# Nanobody mutations at the surface of a DUF3617 protein

The target is a DUF3617 family protein from Burkholderiales.

Target sequence: MKITPLAALAMGIVLSSGASSQDSTRTKLAERHPLVGTWRIDIPELKCFEEYEIRPDGTKSSVSGAERNESEFAISPAPGGTGVYKWTDKITKTNGKPDCSGATATRGHVAVSYVRLHSSGKKFFLCRSEDMKSCFAEVQKVK

Starting nanobody, numbered sequentially along the chain: QVQLVESGGGLVQPGRSLRLSCAASGYTLSNYNVAWYRQAPGKQRELVASILTDGEAYYADSVKGRFTISRDNGKNTVYLQMNSLKPEDTAVYYCNVPLLDYWGQGTQVTVSS

All complexes here are computer models, and the binding outcomes are predicted from them rather than measured.

## Around the target's short helix

What does Y32→F + L100→I do to the starting nanobody?

Predicted binding is weaker, so the start remains the working design. In CDR1, F32 still rests against target E45 but lacks the hydroxyl needed for tyrosine's hydrogen bond to it. In CDR3, I100 reaches target L46, and L99 picks up target A137. The missing bond may outweigh this new packing, although neither mutation is tested alone.

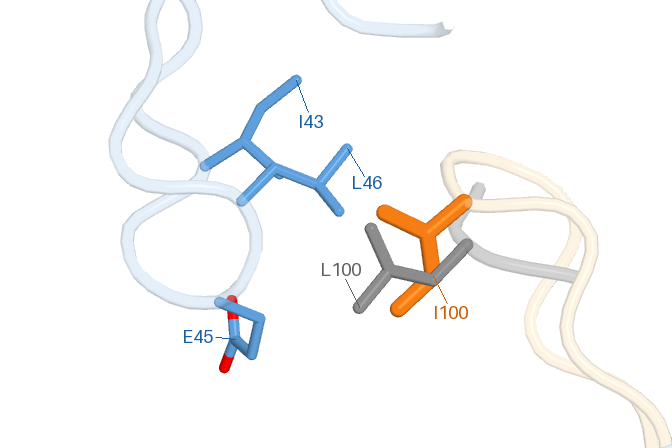
L100→I near target I43, E45 and L46, with the old side chain gray, the new one orange and target residues blue. Each close-up shows one of several predicted models, with close polar atoms joined by dashes; a bond that most other predictions lack is treated as absent in the text.

How does Y32→I + Y58→F + D101→I fare?

The predicted effect is strongly negative. This candidate cannot be placed reliably on the target, so its contacts are unknown. Isoleucine cannot reproduce Y32's hydrogen bond to target E45, which is one possible cause. The other mutations affect Y58, previously against target M132 and K133, and D101, which only grazed the target's N-terminal segment.

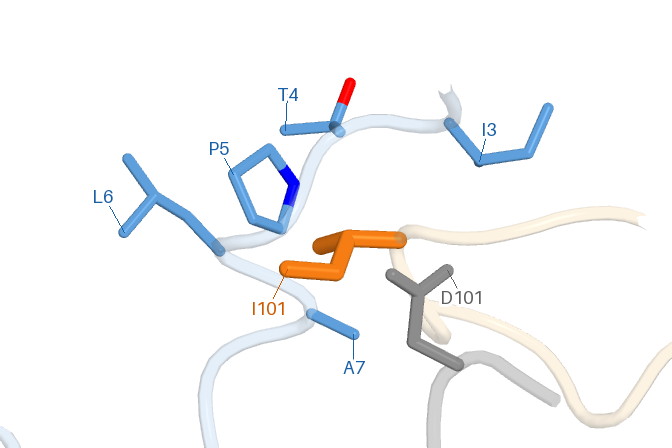
D101→I laid onto the earlier pose, beside target I3 through A7.

## CDR2 and the surface around target F125 and K133

What follows from shortening two side chains with L52→S + D101→G?

Predicted affinity falls. In CDR2, L52 spans target F125 and C135, whereas serine reaches only F125. Binder N33 and Y59 also lose their hydrogen bonds to the target, while position 101 stays peripheral. New polar contacts appear, including a salt bridge from D54 to target K123, but they seem not to make up for the lost bonds and nonpolar cover.

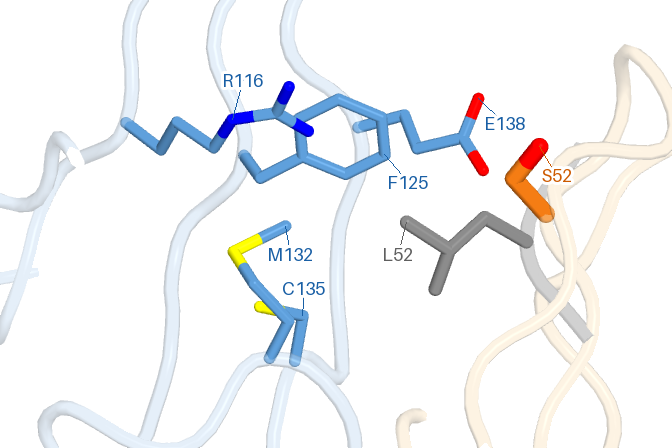
L52→S among target F125, M132 and C135.

Does Y32→L + E56→T + Y58→R help or hurt?

Predicted binding is far weaker, and no dependable bound arrangement emerges. Leucine cannot hydrogen-bond to target E45, and threonine cannot keep E56's salt bridge to target R116. Arginine also puts a positive charge where Y58 lay against the positive target K133. Any of these could contribute.

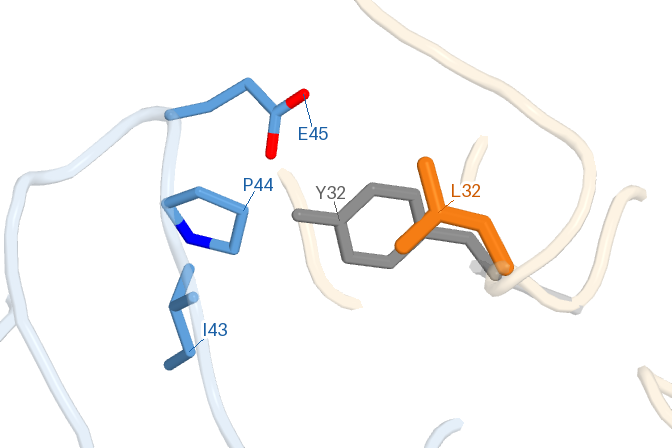
Y32→L laid onto the earlier pose, near target I43, P44 and E45.

What happens with the single CDR2 mutation D54→Q?

Predicted affinity falls sharply. Aspartate sits against target F125, while the longer, neutral glutamine only brushes target K123 and E138. The salt bridge from framework D61 to target K133 disappears too. This suggests a disturbance beyond the mutated site, though the contacts only partly explain so large a drop.

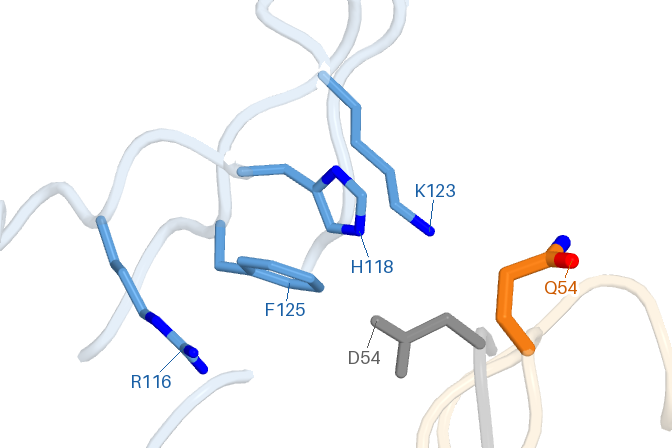
D54→Q beside target R116, H118, K123 and F125.

What does Y58→F do on its own?

The predicted effect is positive, and this candidate becomes the working design. The CDR2 ring lies against target M132 and K133 both before and after, so the contacts show no obvious cause. Phenylalanine plausibly suits methionine and the hydrocarbon stem of lysine, with no hydroxyl to accommodate. The earlier candidate containing Y58→F therefore probably suffers from its other mutations.

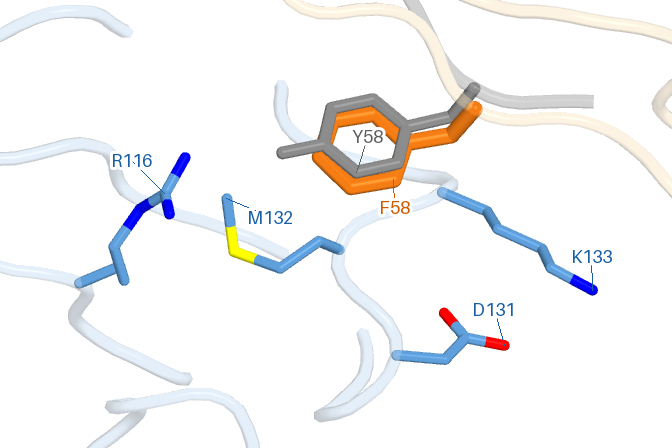
Y58→F next to target D131, M132 and K133.

## CDR1 and its neighbors along target K133 to E138

With F58 in place, what is the effect of Y32→M + S50→R + L52→Y?

Predicted binding is much weaker, and the position of the nanobody becomes uncertain. In the working design, the small S50 hydrogen-bonds to the backbone of target K133, and L52 fits against target F125 and C135. Larger residues may crowd this patch, but the loss of Y32 could also be responsible.

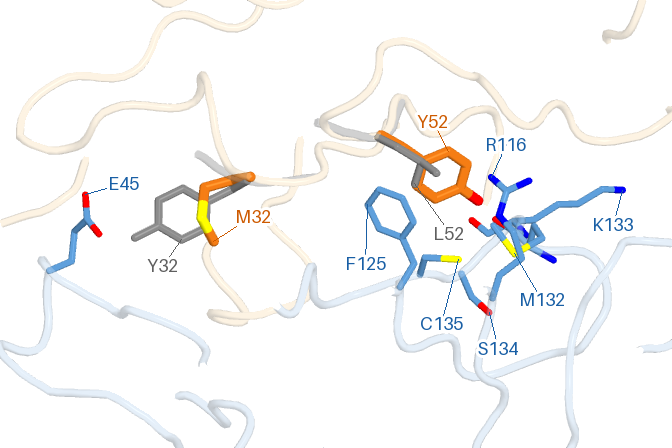
L52→Y and Y32→M laid onto the earlier pose, with target E45, F125, K133 and C135.

How does Y32→S + N33→A + L100→Y compare with the working design?

There is a large fall in predicted affinity. S32 no longer reaches target E45, and A33 loses asparagine's hydrogen bond to the backbone of target C135. Position 100 trades contact with target E45 for I43. Trimming both CDR1 side chains probably removes more than the new CDR3 ring supplies.

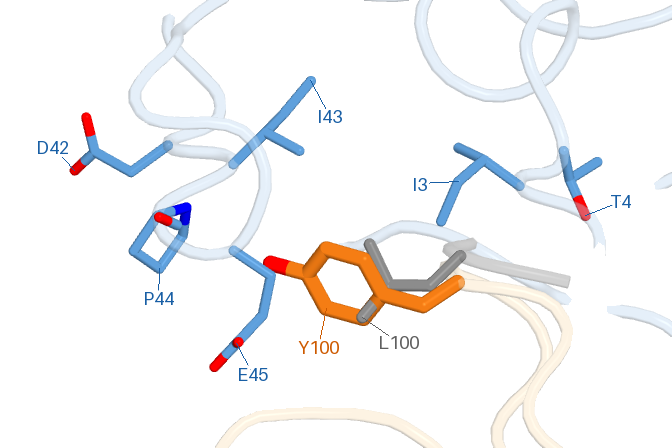
L100→Y near target D42, I43, P44 and E45.

And what about N33→P + D101→R?

Predicted binding is stronger, and both mutations carry forward. Proline gives up the same hydrogen bond as alanine, but its ring nestles against target C135, F136 and A137 and may also stiffen CDR1. In CDR3, R101 touches target L6 and A7 where aspartate touched K2, and L99 gains contact with target F136. Better nonpolar packing is a reasonable explanation, though the credit cannot be divided between the mutations.

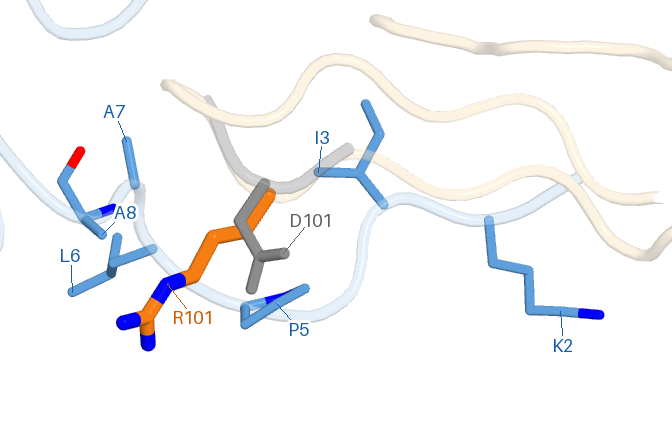
D101→R beside target K2, L6 and A7.

What comes of putting an aromatic ring into CDR2 with T53→Y?

The predicted effect is large and negative. Tyrosine keeps both the packing and a hydrogen bond with target E138 and even adds contact with target F125, so the contacts do not explain the result. Its bulk may strain a loop better suited to a small residue.

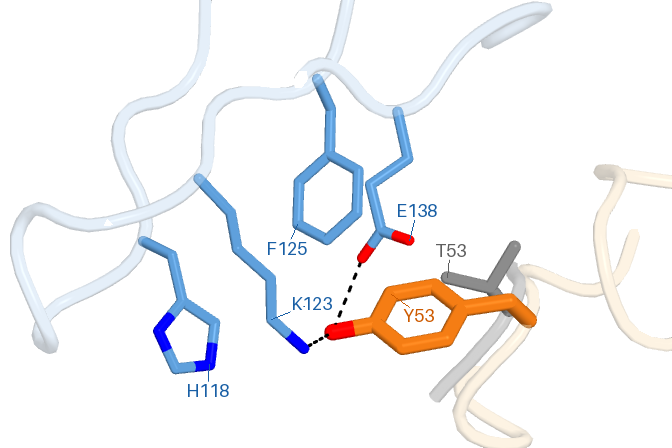
T53→Y among target H118, K123, F125 and E138.

## The CDR2 and CDR3 sides of the interface

Which way does S50→T + T53→S + L100→F move the prediction?

Predicted affinity rises, and all three mutations join the working design. T50 retains the bond to the backbone of target K133. The smaller S53 hydrogen-bonds to target K123 and E138, also engaging the latter through its own backbone. F100 spreads across target I43, P44 and E45, where leucine met only E45.

The nanobody also shifts. Binder V2 reaches target E45, Y27 moves to target P44, and Y32 leaves target E45 to bond with the backbone of target D42. The gain may come from the broader ring, the new polar contacts or the shift as a whole.

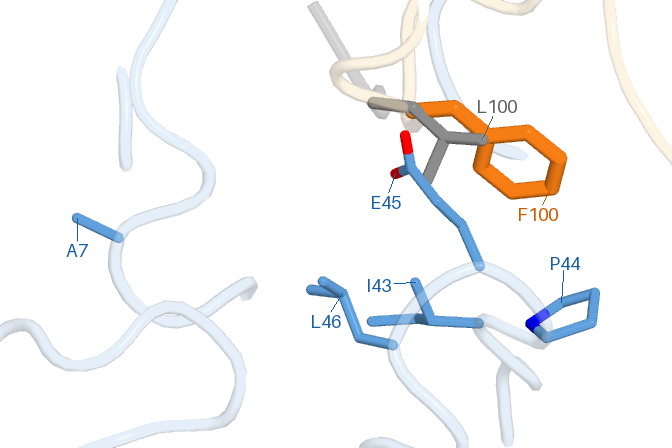
L100→F beside target I43, P44, E45 and L46.

What if T50→G removes the side chain at position 50?

Predicted binding weakens greatly. Glycine has no hydroxyl to offer the backbone of target K133. Binder P33 and L52 both lose target C135, and D61 loses its salt bridge, although L52 gains target M132. A small hydroxyl-bearing residue here appears to hold the surrounding contacts in place.

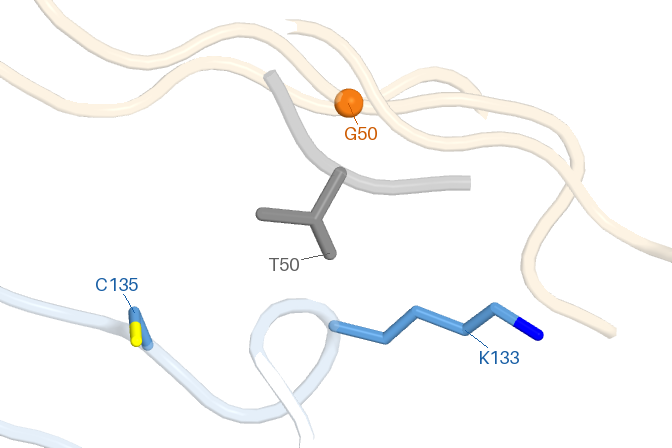
T50→G near target K133 and C135.

How does CDR3 respond to R101→W?

The predicted effect is negative. In the shifted arrangement, the backbone of R101 hydrogen-bonds to target E45, whereas tryptophan only skims the target's N-terminal segment and R128. Binder Y27 and Y32 return to target E45, and V2 loses it. Since the lost bond at 101 involves the backbone, arginine may act indirectly by favoring the shifted arrangement.

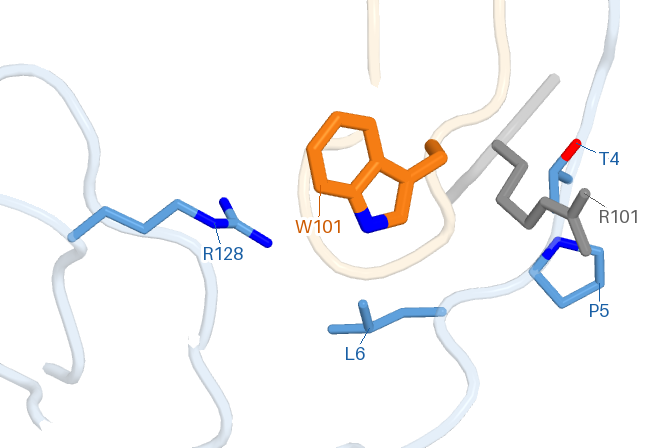
R101→W near target T4, P5 and R128, with the old binder laid onto the new pose.

What is the combined effect of F58→M + Y59→S + L99→K?

Predicted affinity falls. M58 keeps the same target neighbors, but S59 loses the backbone hydrogen bond to target K133. L99 had rested on target I41 and F136. Lysine instead touches target I43, forms a salt bridge with target E50 and makes a backbone hydrogen bond with target F136, while binder P33 loses target C135. The new polar bonds may not repay these losses and the cost of bringing a charge into a nonpolar patch.

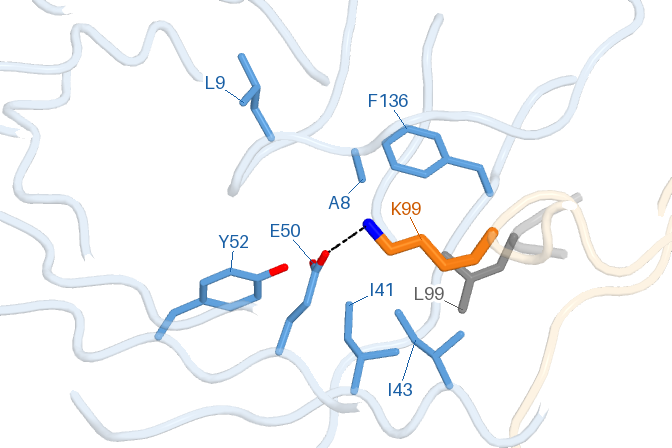
L99→K among target I41, I43, E50 and F136.

Where does E56→Y + Y59→K + F100→Y lead?

This candidate has weaker predicted binding. Y56 touches target M132 and gives up the salt bridge to target R116, which binder D54 takes over. Target K133 loses its bonds to binder positions 50, 59 and 61, perhaps because K59 brings a like charge nearby. Y100 covers only target E45, suggesting that a hydroxyl fits poorly here, though its share of the effect is unknown.

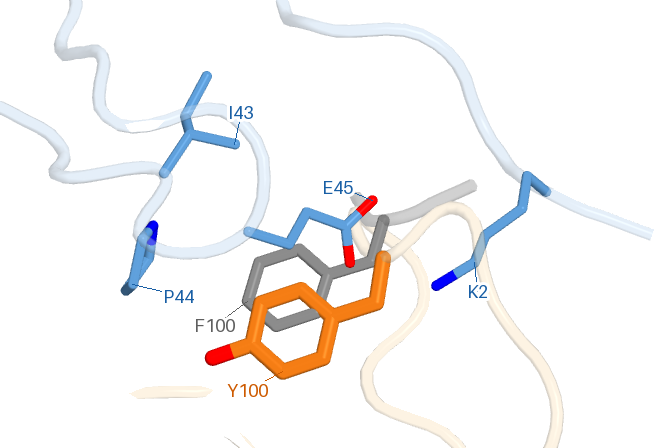
F100→Y beside target I43, P44 and E45.

What happens when R101→D restores the starting residue?

Predicted affinity falls, so R101 stays. Aspartate lacks the backbone bond to target E45 and only grazes target K2 and T4. Binder V2 loses target E45, while Y27 and Y32 lose target P44. As with tryptophan, neighboring contacts rearrange, supporting the inference that arginine helps seat the nanobody against the helix.

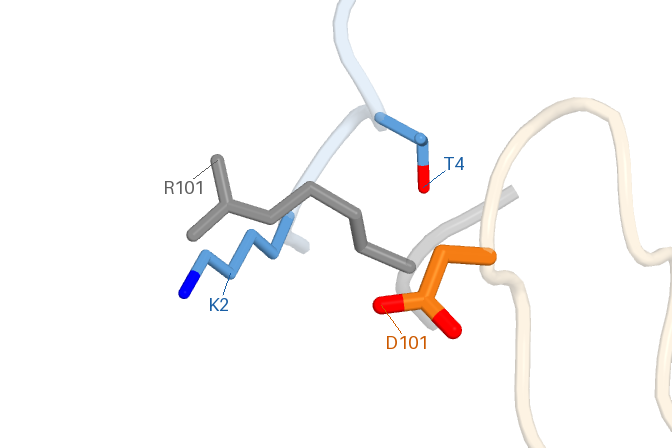
R101→D near target K2 and T4, with the old binder laid onto the new pose.

## The whole interface

The best design overall carries N33→P + S50→T + T53→S + Y58→F + L100→F + D101→R. Its predicted binding is far stronger than that of the start, and its interface is modeled with confidence.

Final sequence: QVQLVESGGGLVQPGRSLRLSCAASGYTLSNYPVAWYRQAPGKQRELVATILSDGEAFYADSVKGRFTISRDNGKNTVYLQMNSLKPEDTAVYYCNVPLFRYWGQGTQVTVSS

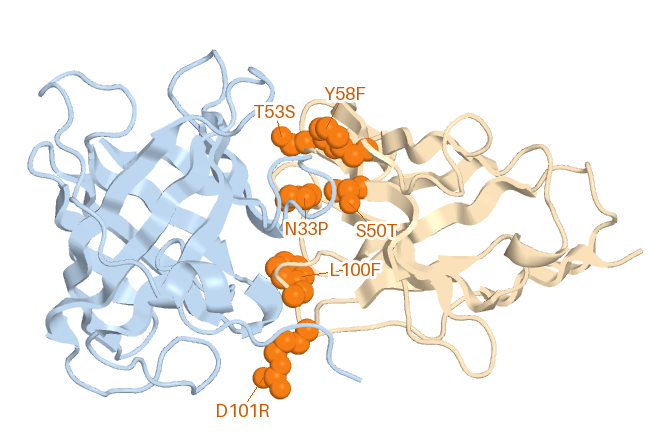
The final complex, with the target pale blue, the binder pale orange and side chains that differ from the start as orange spheres.

Along target I41 to E45, the predictions favor aromatic residues on the binder: Y32, able to hydrogen-bond, and F100 across the helix, supported by R101. Around target F125 and C135 to A137, they favor nonpolar packing from P33, L52, P98 and L99. Target M132 and K133 suit the plain ring of F58, with the lysine further held by T50's hydroxyl, Y59's backbone and D61's charge. Target K123 and E138 suit a small hydroxyl-bearing residue at binder position 53, and target R116 pairs with the acidic E56.

Single mutations argue most directly against glycine at binder position 50, tyrosine at 53, glutamine at 54, and tryptophan or aspartate at 101. Combined mutations also caution, less conclusively, against replacing Y32 or L52, burying a charge at 99, or adding positive charge beside target K133. Overall, the predictions favor close nonpolar packing bordered by short hydrogen-bonding side chains.